# Fitting a nanobody to ClpS

How can a binder cover greasy side chains while satisfying the charges and backbone groups beside them? This site on ClpS, the ATP-dependent Clp protease adapter from Neisseria meningitidis serogroup B, poses that problem: helices bearing methionine, valine, leucine and histidine adjoin an acidic loop.

The target sequence: MTAQHQSDTLLHRLNTLPPKRYGVFLLNDDYTTMEFVVEILTEIFMLGQEQAVAVMLLVHHEGKGLCGTYTRDIAQTKQQQVMQRAKAEGHPLQCIVEEI

The starting nanobody: QVQLQESGGGLVQPGGSLRLSCAASGFTFSKTWMYWVRQAPEKGLEWVSTIPQDGSGTYYKDSVKGRFTVSRDNAKNTLYLQMNSLKPEDAAQYYCAKVDLSGSIRFLRLDSRGQGTQVTVSS

Computed backbone of the complex, before any changes:
Amino acid sequence: MTAQHQSDTLLHRLNTLPPKRYGVFLLNDDYTTMEFVVEILTEIFMLGQEQAVAVMLLVHHEGKGLCGTYTRDIAQTKQQQVMQRAKAEGHPLQCIVEEI
Amino acid sequence: QVQLQESGGGLVQPGGSLRLSCAASGFTFSKTWMYWVRQAPEKGLEWVSTIPQDGSGTYYKDSVKGRFTVSRDNAKNTLYLQMNSLKPEDAAQYYCAKVDLSGSIRFLRLDSRGQGTQVTVSS
Repeated sequence: MTAQHQSDTLLHRLNTLPPKRYGVFLLNDDYTTMEFVVEILTEIFMLGQEQAVAVMLLVHHEGKGLCGTYTRDIAQTKQQQVMQRAKAEGHPLQCIVEEI
Repeated sequence: QVQLQESGGGLVQPGGSLRLSCAASGFTFSKTWMYWVRQAPEKGLEWVSTIPQDGSGTYYKDSVKGRFTVSRDNAKNTLYLQMNSLKPEDAAQYYCAKVDLSGSIRFLRLDSRGQGTQVTVSS
């Protein structure tokens, strides 16, 4: 493990190959409304209404729903937009970014 | 006033099929997402399937995928659930309901539902 993993880590840090992909996910909670989640998905992630409701139902049913896949900078921007909107409207909605 | 009336339940053997119907009135059915949910004795409501207003996609609980098919006829204000390869664990009172987006993301909110229709699966 050790030498191989250290080499892979160094290559990753110095590599100019295509950027890694990141998923932006919404997490379930007891208070955020379904309507607000659909609004976030349509306005920030540009999903159509039907796709937004489908992702919202995945958050509800599975606890976590993928909103989109992006490069790191874009994923972080999307996460910040969600968190700012949720705070402004008083929702405890959590949005996370995970490498995929 | 929202009215929903389920029908088509009955007794079948394991592996059998049933087709449930849900007659809807009192709201604009063609603009409304619909659920099928079910309830076994002494259990809470369990989500089964969801269909958008135009029927363009369908969503299912994992345990029923490939066996159940939800559909709708907006001209007749009717929702359907085709249930194939029925198992004893599918036995429940089945309800249709309209999706209410004002509820919390964690909990189903079912403001209106009919009396339901009983599905019984016995060997």

All structures and binding outcomes here come from computed models of the complex, not from measurements. Residues are numbered sequentially along each chain, without an antibody scheme. Every substitution is in the binder, and each mutant is made from and compared with the incumbent, the best design so far.

## The helical face and the neighboring loop

In what direction, if any, would P52→L with G103→A move binding? Sharply upward, by prediction. The starting design has no reliable placement on ClpS. Now L52 in CDR2 rests against target V53, and A103 in CDR3 forms a backbone hydrogen bond with target M34. Leucine may supply a nonpolar foothold while alanine restrains the loop, but their shares cannot be separated. This mutant becomes the incumbent.

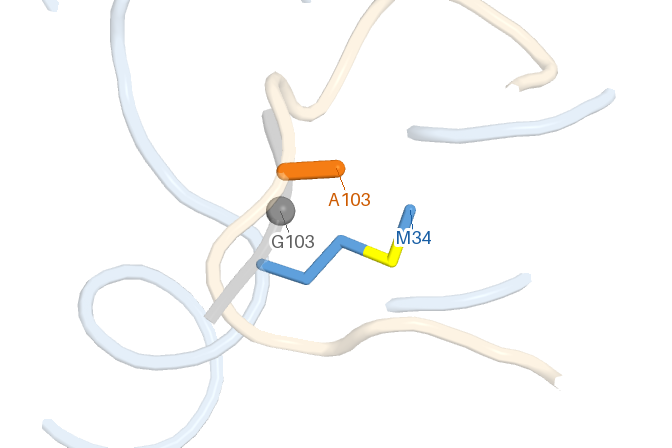
G103→A beside target M34, with the old residue gray, the new orange and the target blue. In every panel, a dashed line is a polar contact in that particular model; only those that persist from model to model count as bonds in the text.

If you tried L101→M with L108→F, what would you anticipate? A predicted decline, so neither is kept. M101 retains leucine's backbone bonds to target M34 and E35 and adds contact with both and with M56. F108 meets target H60 and H61, where leucine only grazes H60. However, binder S104 and R106 lose hydrogen bonds to the backbone of target D29, which may outweigh the added contact.

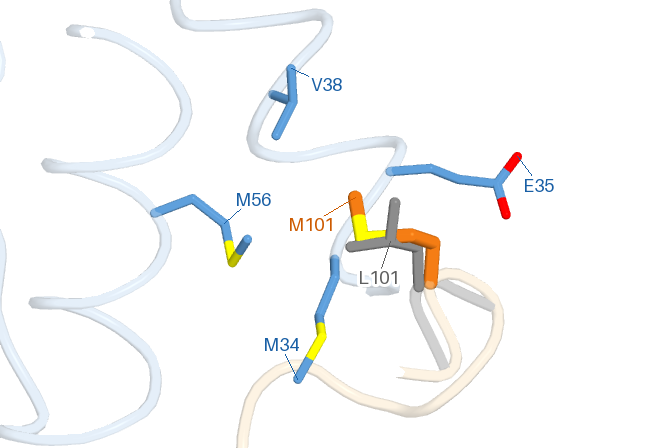
L101→M among target M34, E35, V38 and M56.

What happens when the binder carries V99→M and L108→F? Predicted binding stays about level, and the incumbent stands. V99 has no consistent partner, whereas M99 reaches target M34 and L57; F108 firms up the contact with target H60. Elsewhere, binder T50 gains a hydrogen bond to target H61, while binder Y59 leaves target A54. The contacts do not explain why the additions yield so little.

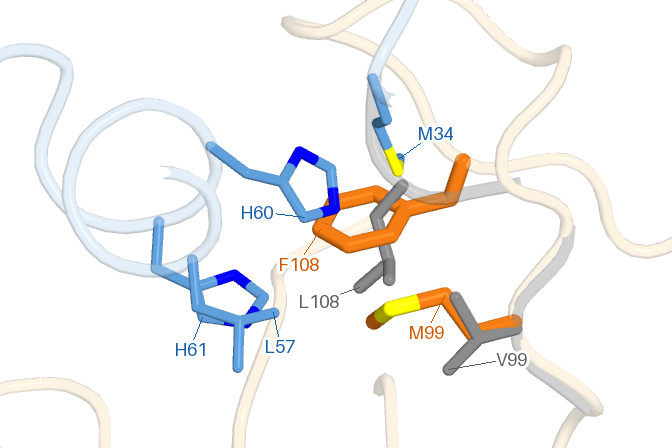
V99→M and L108→F with target M34, L57, H60 and H61.

What is your verdict on L101→M with S104→P: tighter, looser or the same? About the same in the model, so nothing carries forward. M101 again adds contact with target M34 and E35. At 104, serine's hydrogen bonds to the backbone of target D29 and D30 give way to a proline ring lying against D30 and Y31. The gains and losses may simply cancel.

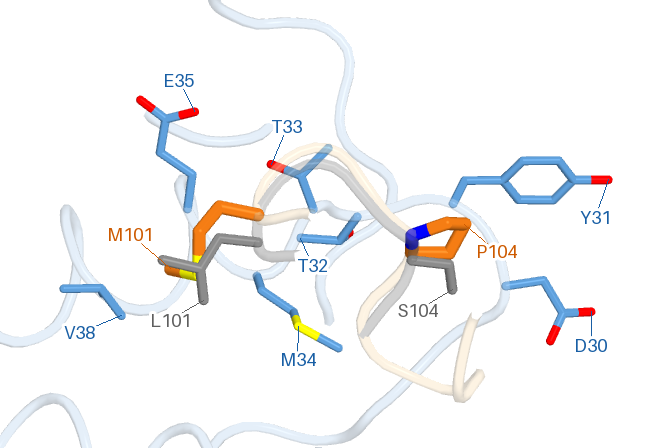
S104→P and L101→M with target D30, Y31, M34 and E35.

Does binding get better or worse with S104→H and R106→T? Far worse, the model predicts, and the incumbent stays. The mutant has no dependable placement. In the incumbent, S104 bonds to the target loop, while R106 hydrogen-bonds to target N28, pairs backbones with D29 and forms a salt bridge with D30. Threonine lacks arginine's reach and charge, a plausible cause, though the bulkier histidine may contribute.

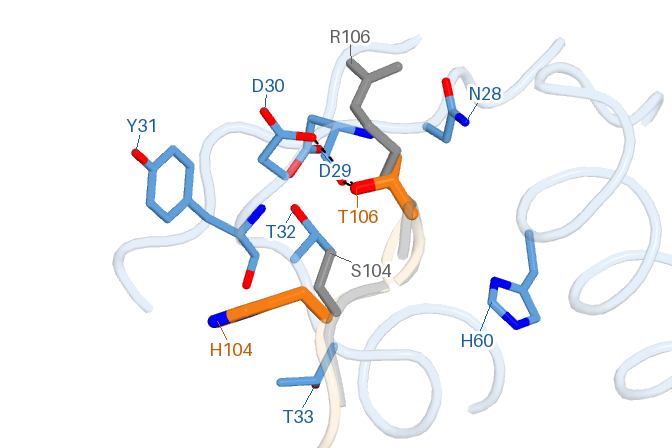
R106→T and S104→H with target N28, D29, D30 and Y31.

Which way, if any, would S104→P with L108→F move binding? Slightly upward, by prediction. P104 again exchanges serine's hydrogen bonds for contact with target D30 and Y31, and F108 leans on target H60, which leucine only brushes. Binder D62 also ceases to sit near the like-charged target E62. Neither substitution brings a net gain when paired with L101→M, so context seems to matter. Both enter the incumbent.

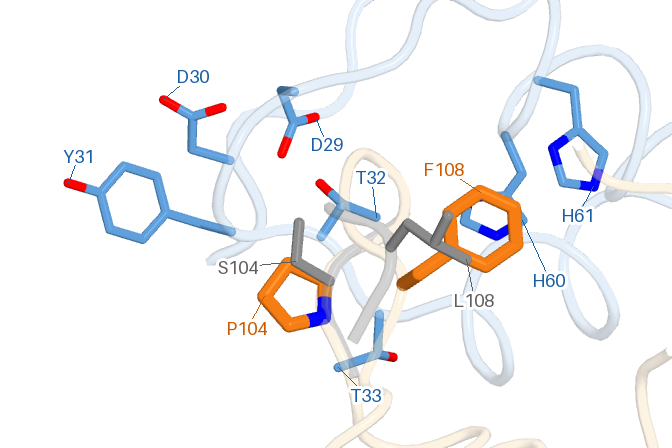
S104→P and L108→F with target D30, Y31, H60 and H61.

## Around the target's methionines

What would you anticipate from V99→M, L101→M and F107→D together? A decline in predicted binding, leaving the incumbent in place. M99 newly touches target M34, and M101 supplements its backbone bonds with contact at target M34, E35 and M56. F107 lies against target D30, but D107 only skims target M34 and H60. Losing the ring or crowding in two methionines could be responsible.

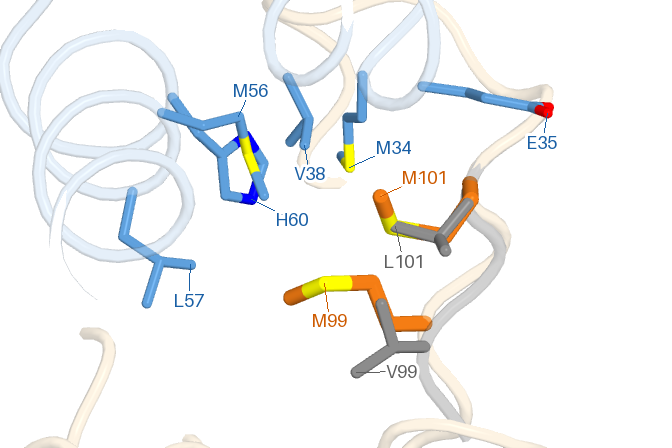
L101→M and V99→M near target M34, E35 and M56.

What happens to binding with A103→Q and F107→R? It probably stays level, according to the model, and neither is adopted. Q103 keeps alanine's backbone bond to target M34 and also nestles against that residue. R107 preserves phenylalanine's contact with target D30 and adds a salt bridge. Desolvating the charges may offset that attraction, as may the return of binder D62 toward target E62.

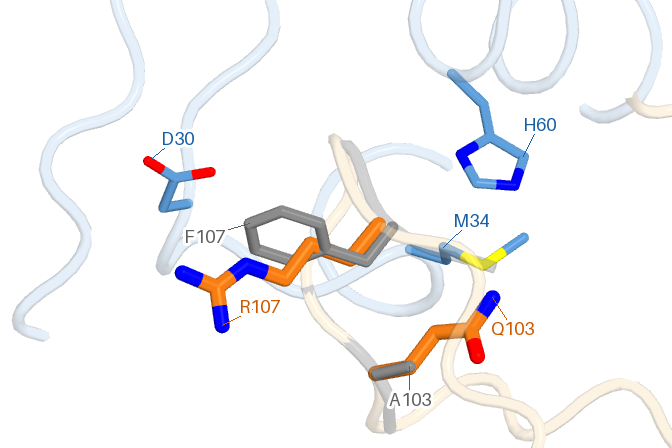
A103→Q and F107→R with target D30, M34 and H60.

Tighter, looser or the same with W33→P, L101→M and F107→D? Much tighter, as computed. In CDR1, W33 touches target V53, whereas P33 sits against target L57. M101 lies on target M34 and M56, keeping the backbone bond to E35 but not to M34, and D107 gives up the contact with target D30. Binder T50 gains a hydrogen bond to target H61, and binder L52 reaches target A54.

The earlier, poorer triple mutant shares M101 and D107, so the difference lies in gaining P33, retaining V99, or both. Perhaps removing the bulky tryptophan lets the nanobody settle differently against the helix. All three substitutions carry forward.

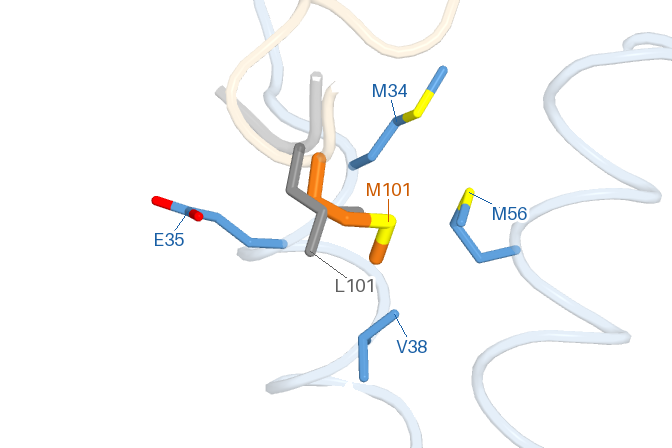
L101→M beside target M34, E35, V38 and M56.

Can you tell whether binding gets worse or better with P33→F, M101→L and A103→G? Far worse, by prediction, and all are discarded. No trustworthy arrangement replaces the incumbent's, in which P33 meets target L57, M101 covers target M34 and M56, and A103 bonds to target M34. Renewed bulk at 33 and a floppier CDR3 are both plausible causes.

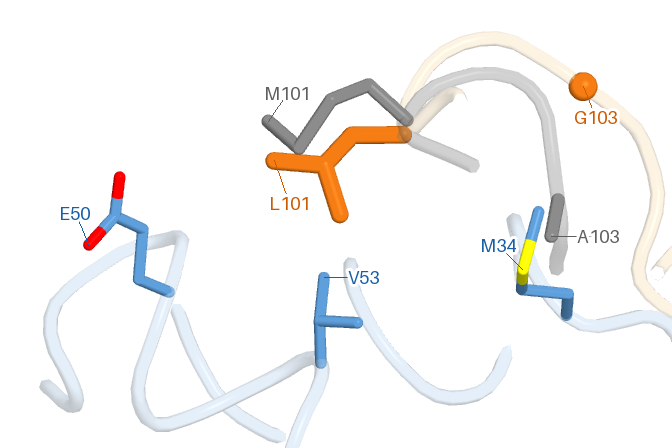
M101→L and A103→G, with the old binder laid onto the new pose, near target M34, E50 and V53.

## The histidines and the CDR3 contacts

In what direction, if any, would T50→L with A103→N move binding? Steeply downward in the model, so the incumbent holds. The mutant's placement is uncertain. Leucine cannot reproduce the hydrogen bond from binder T50 to target H61, which may explain the loss. Asparagine could in principle keep alanine's backbone bond to target M34, as glutamine does, but it cannot be cleared of blame.

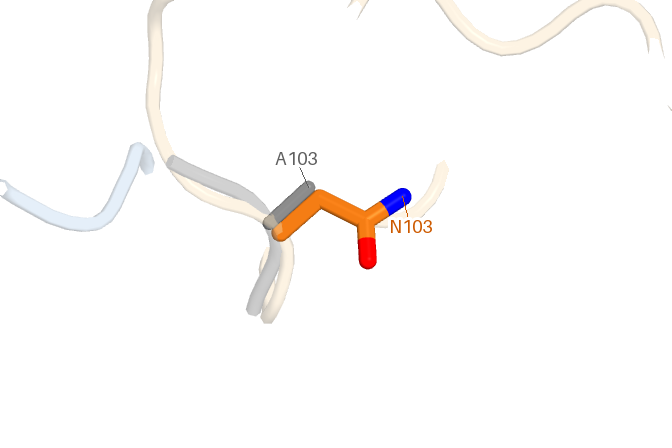
A103→N, with no target residue close enough to be drawn.

If you tried P104→I with F108→Y, what would you expect? A predicted decline, and neither is retained. I104 touches target D30 and Y31 as proline does. Y108 keeps the ring contacts with target H60 and H61 and adds a hydrogen bond to H61. Yet binder P33 and L52 lose target L57, and binder Y59 loses target H61. The local gain seems to come with a poorer fit along the helix.

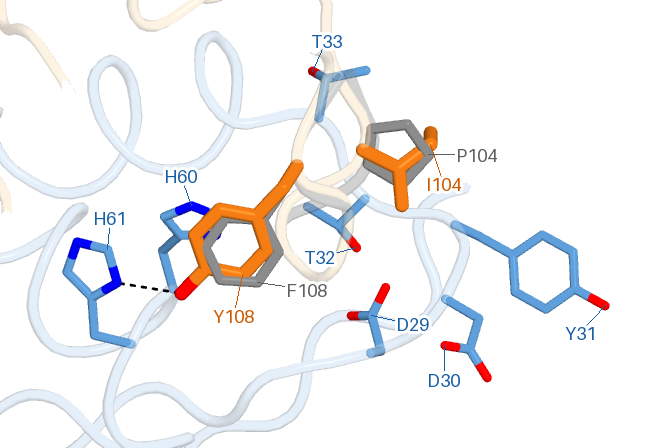
P104→I and F108→Y with target D30, Y31, H60 and H61.

What happens when the binder carries M101→L, A103→G and F108→D? Predicted binding deteriorates badly, and the incumbent remains. The model cannot place this mutant with any assurance. Aspartate removes the ring that covers target H60 and H61, while the other substitutions alter the stretch holding target M34, E35 and M56. That pair also appears in an earlier collapse, so D108 cannot be singled out.

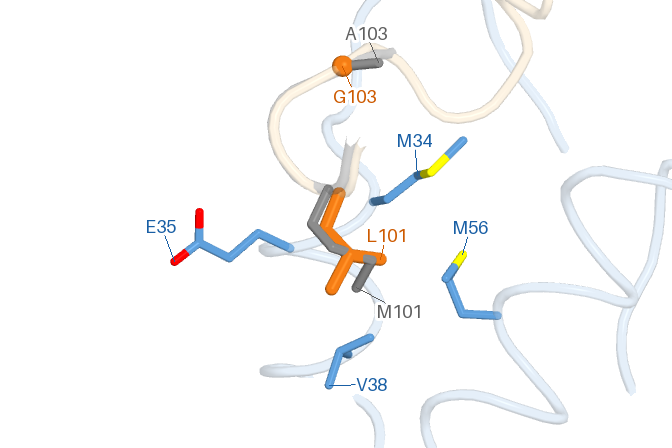
M101→L and A103→G with target M34, E35, V38 and M56.

What is your verdict on P33→F with D107→F? Much looser, as computed, so both are dropped. F33 meets target V53 instead of L57, as tryptophan does, and F107 trades aspartate's glancing contacts for target D30. Binder Y35 and T50 lose their hydrogen bonds to target H60 and H61, respectively. One or both rings may shift the nanobody away from these polar anchors.

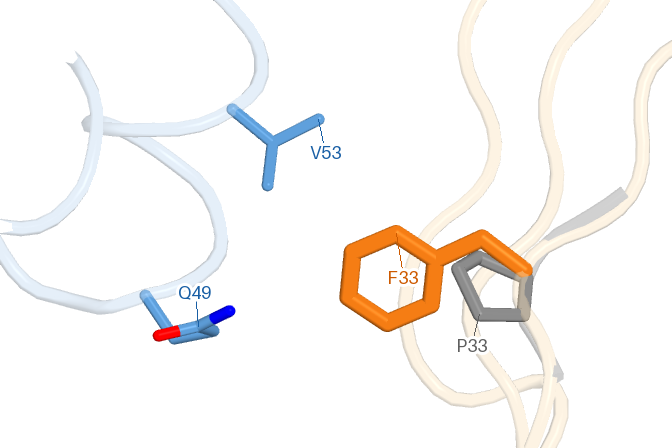
P33→F, with the old binder laid onto the new pose, near target Q49 and V53.

Does binding get worse or better with A103→S and I105→K? Far worse, the model predicts, and the incumbent is unchanged. No credible docking emerges. I105 normally nests among target M34, V37, M56, V59 and H60, with its backbone bonded to target T32 and H60. Burying lysine's charge there is probably costly, although serine might also disturb the backbone bond from 103 to target M34.

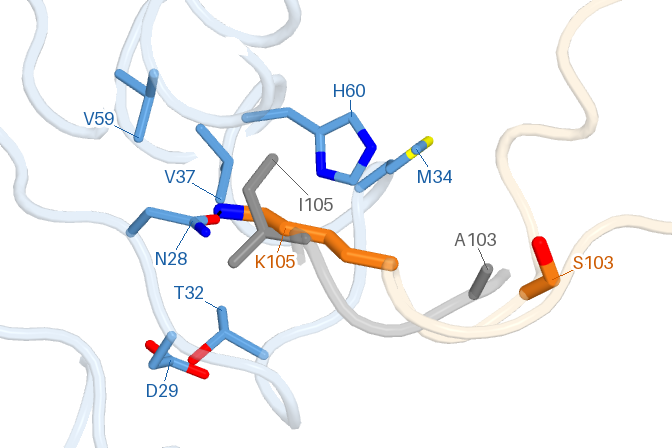
I105→K and A103→S with target T32, M34, V37, V59 and H60.

Which way, if any, would T50→Q, M101→R and R106→T move binding? Far downward, by prediction, and none is kept. The placement again becomes unreliable. The substitutions threaten T50's hydrogen bond to target H61, put a charge where M101 meets target M34 and M56, and remove R106's salt bridge to target D30. Any of these might suffice.

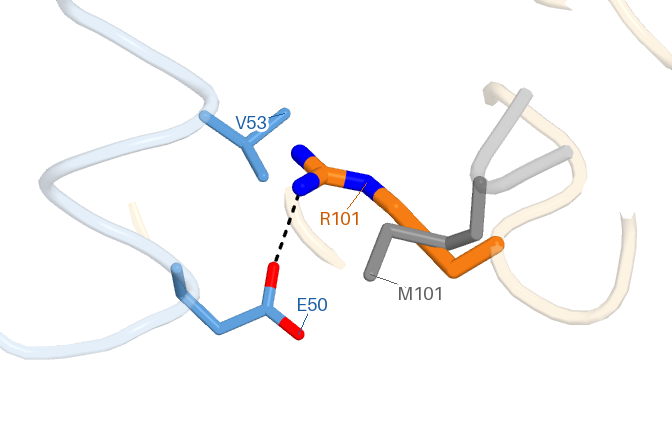
M101→R, with the old binder laid onto the new pose, near target E50 and V53.

## The whole interface

The best design carries W33→P, P52→L, L101→M, G103→A, S104→P, F107→D and L108→F. It is predicted to bind far better than the start, with a confidently modelled interface.

Its sequence: QVQLQESGGGLVQPGGSLRLSCAASGFTFSKTPMYWVRQAPEKGLEWVSTILQDGSGTYYKDSVKGRFTVSRDNAKNTLYLQMNSLKPEDAAQYYCAKVDMSAPIRDFRLDSRGQGTQVTVSS

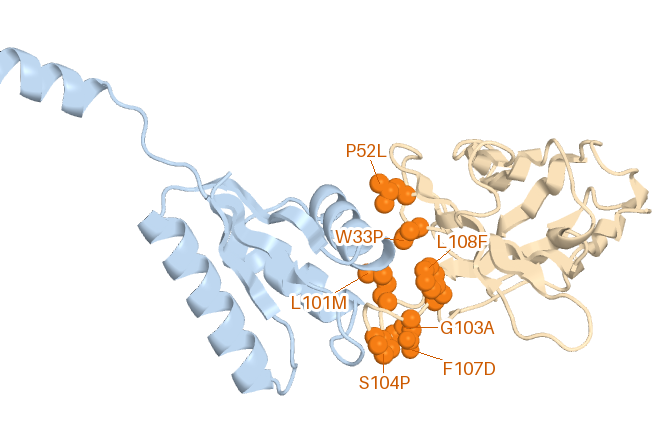
The final complex, with the target pale blue, the binder pale orange and side chains that differ from the start as orange spheres.

The predictions favor a CDR3 with nonpolar I105 lodged between the target's helices and positive R106 beside target D30. Binder M101 and A103 pair backbones with target E35 and M34, P104 rests on target D30 and Y31, and aromatic F108 covers the target's histidines. Those histidines also take hydrogen bonds from the polar binder residues Y35 and T50, while compact P33, aliphatic L52 and aromatic Y59 of the binder gather around target L57.

The predictions disfavor combinations that put charge at binder 101, 105 or 108, remove R106, replace T50, restore glycine at 103 or return aromatic rings to both 33 and 107. Because the substitutions come in groups, each individual preference remains an inference. An extra contact appears to be worth little if it unseats those already made.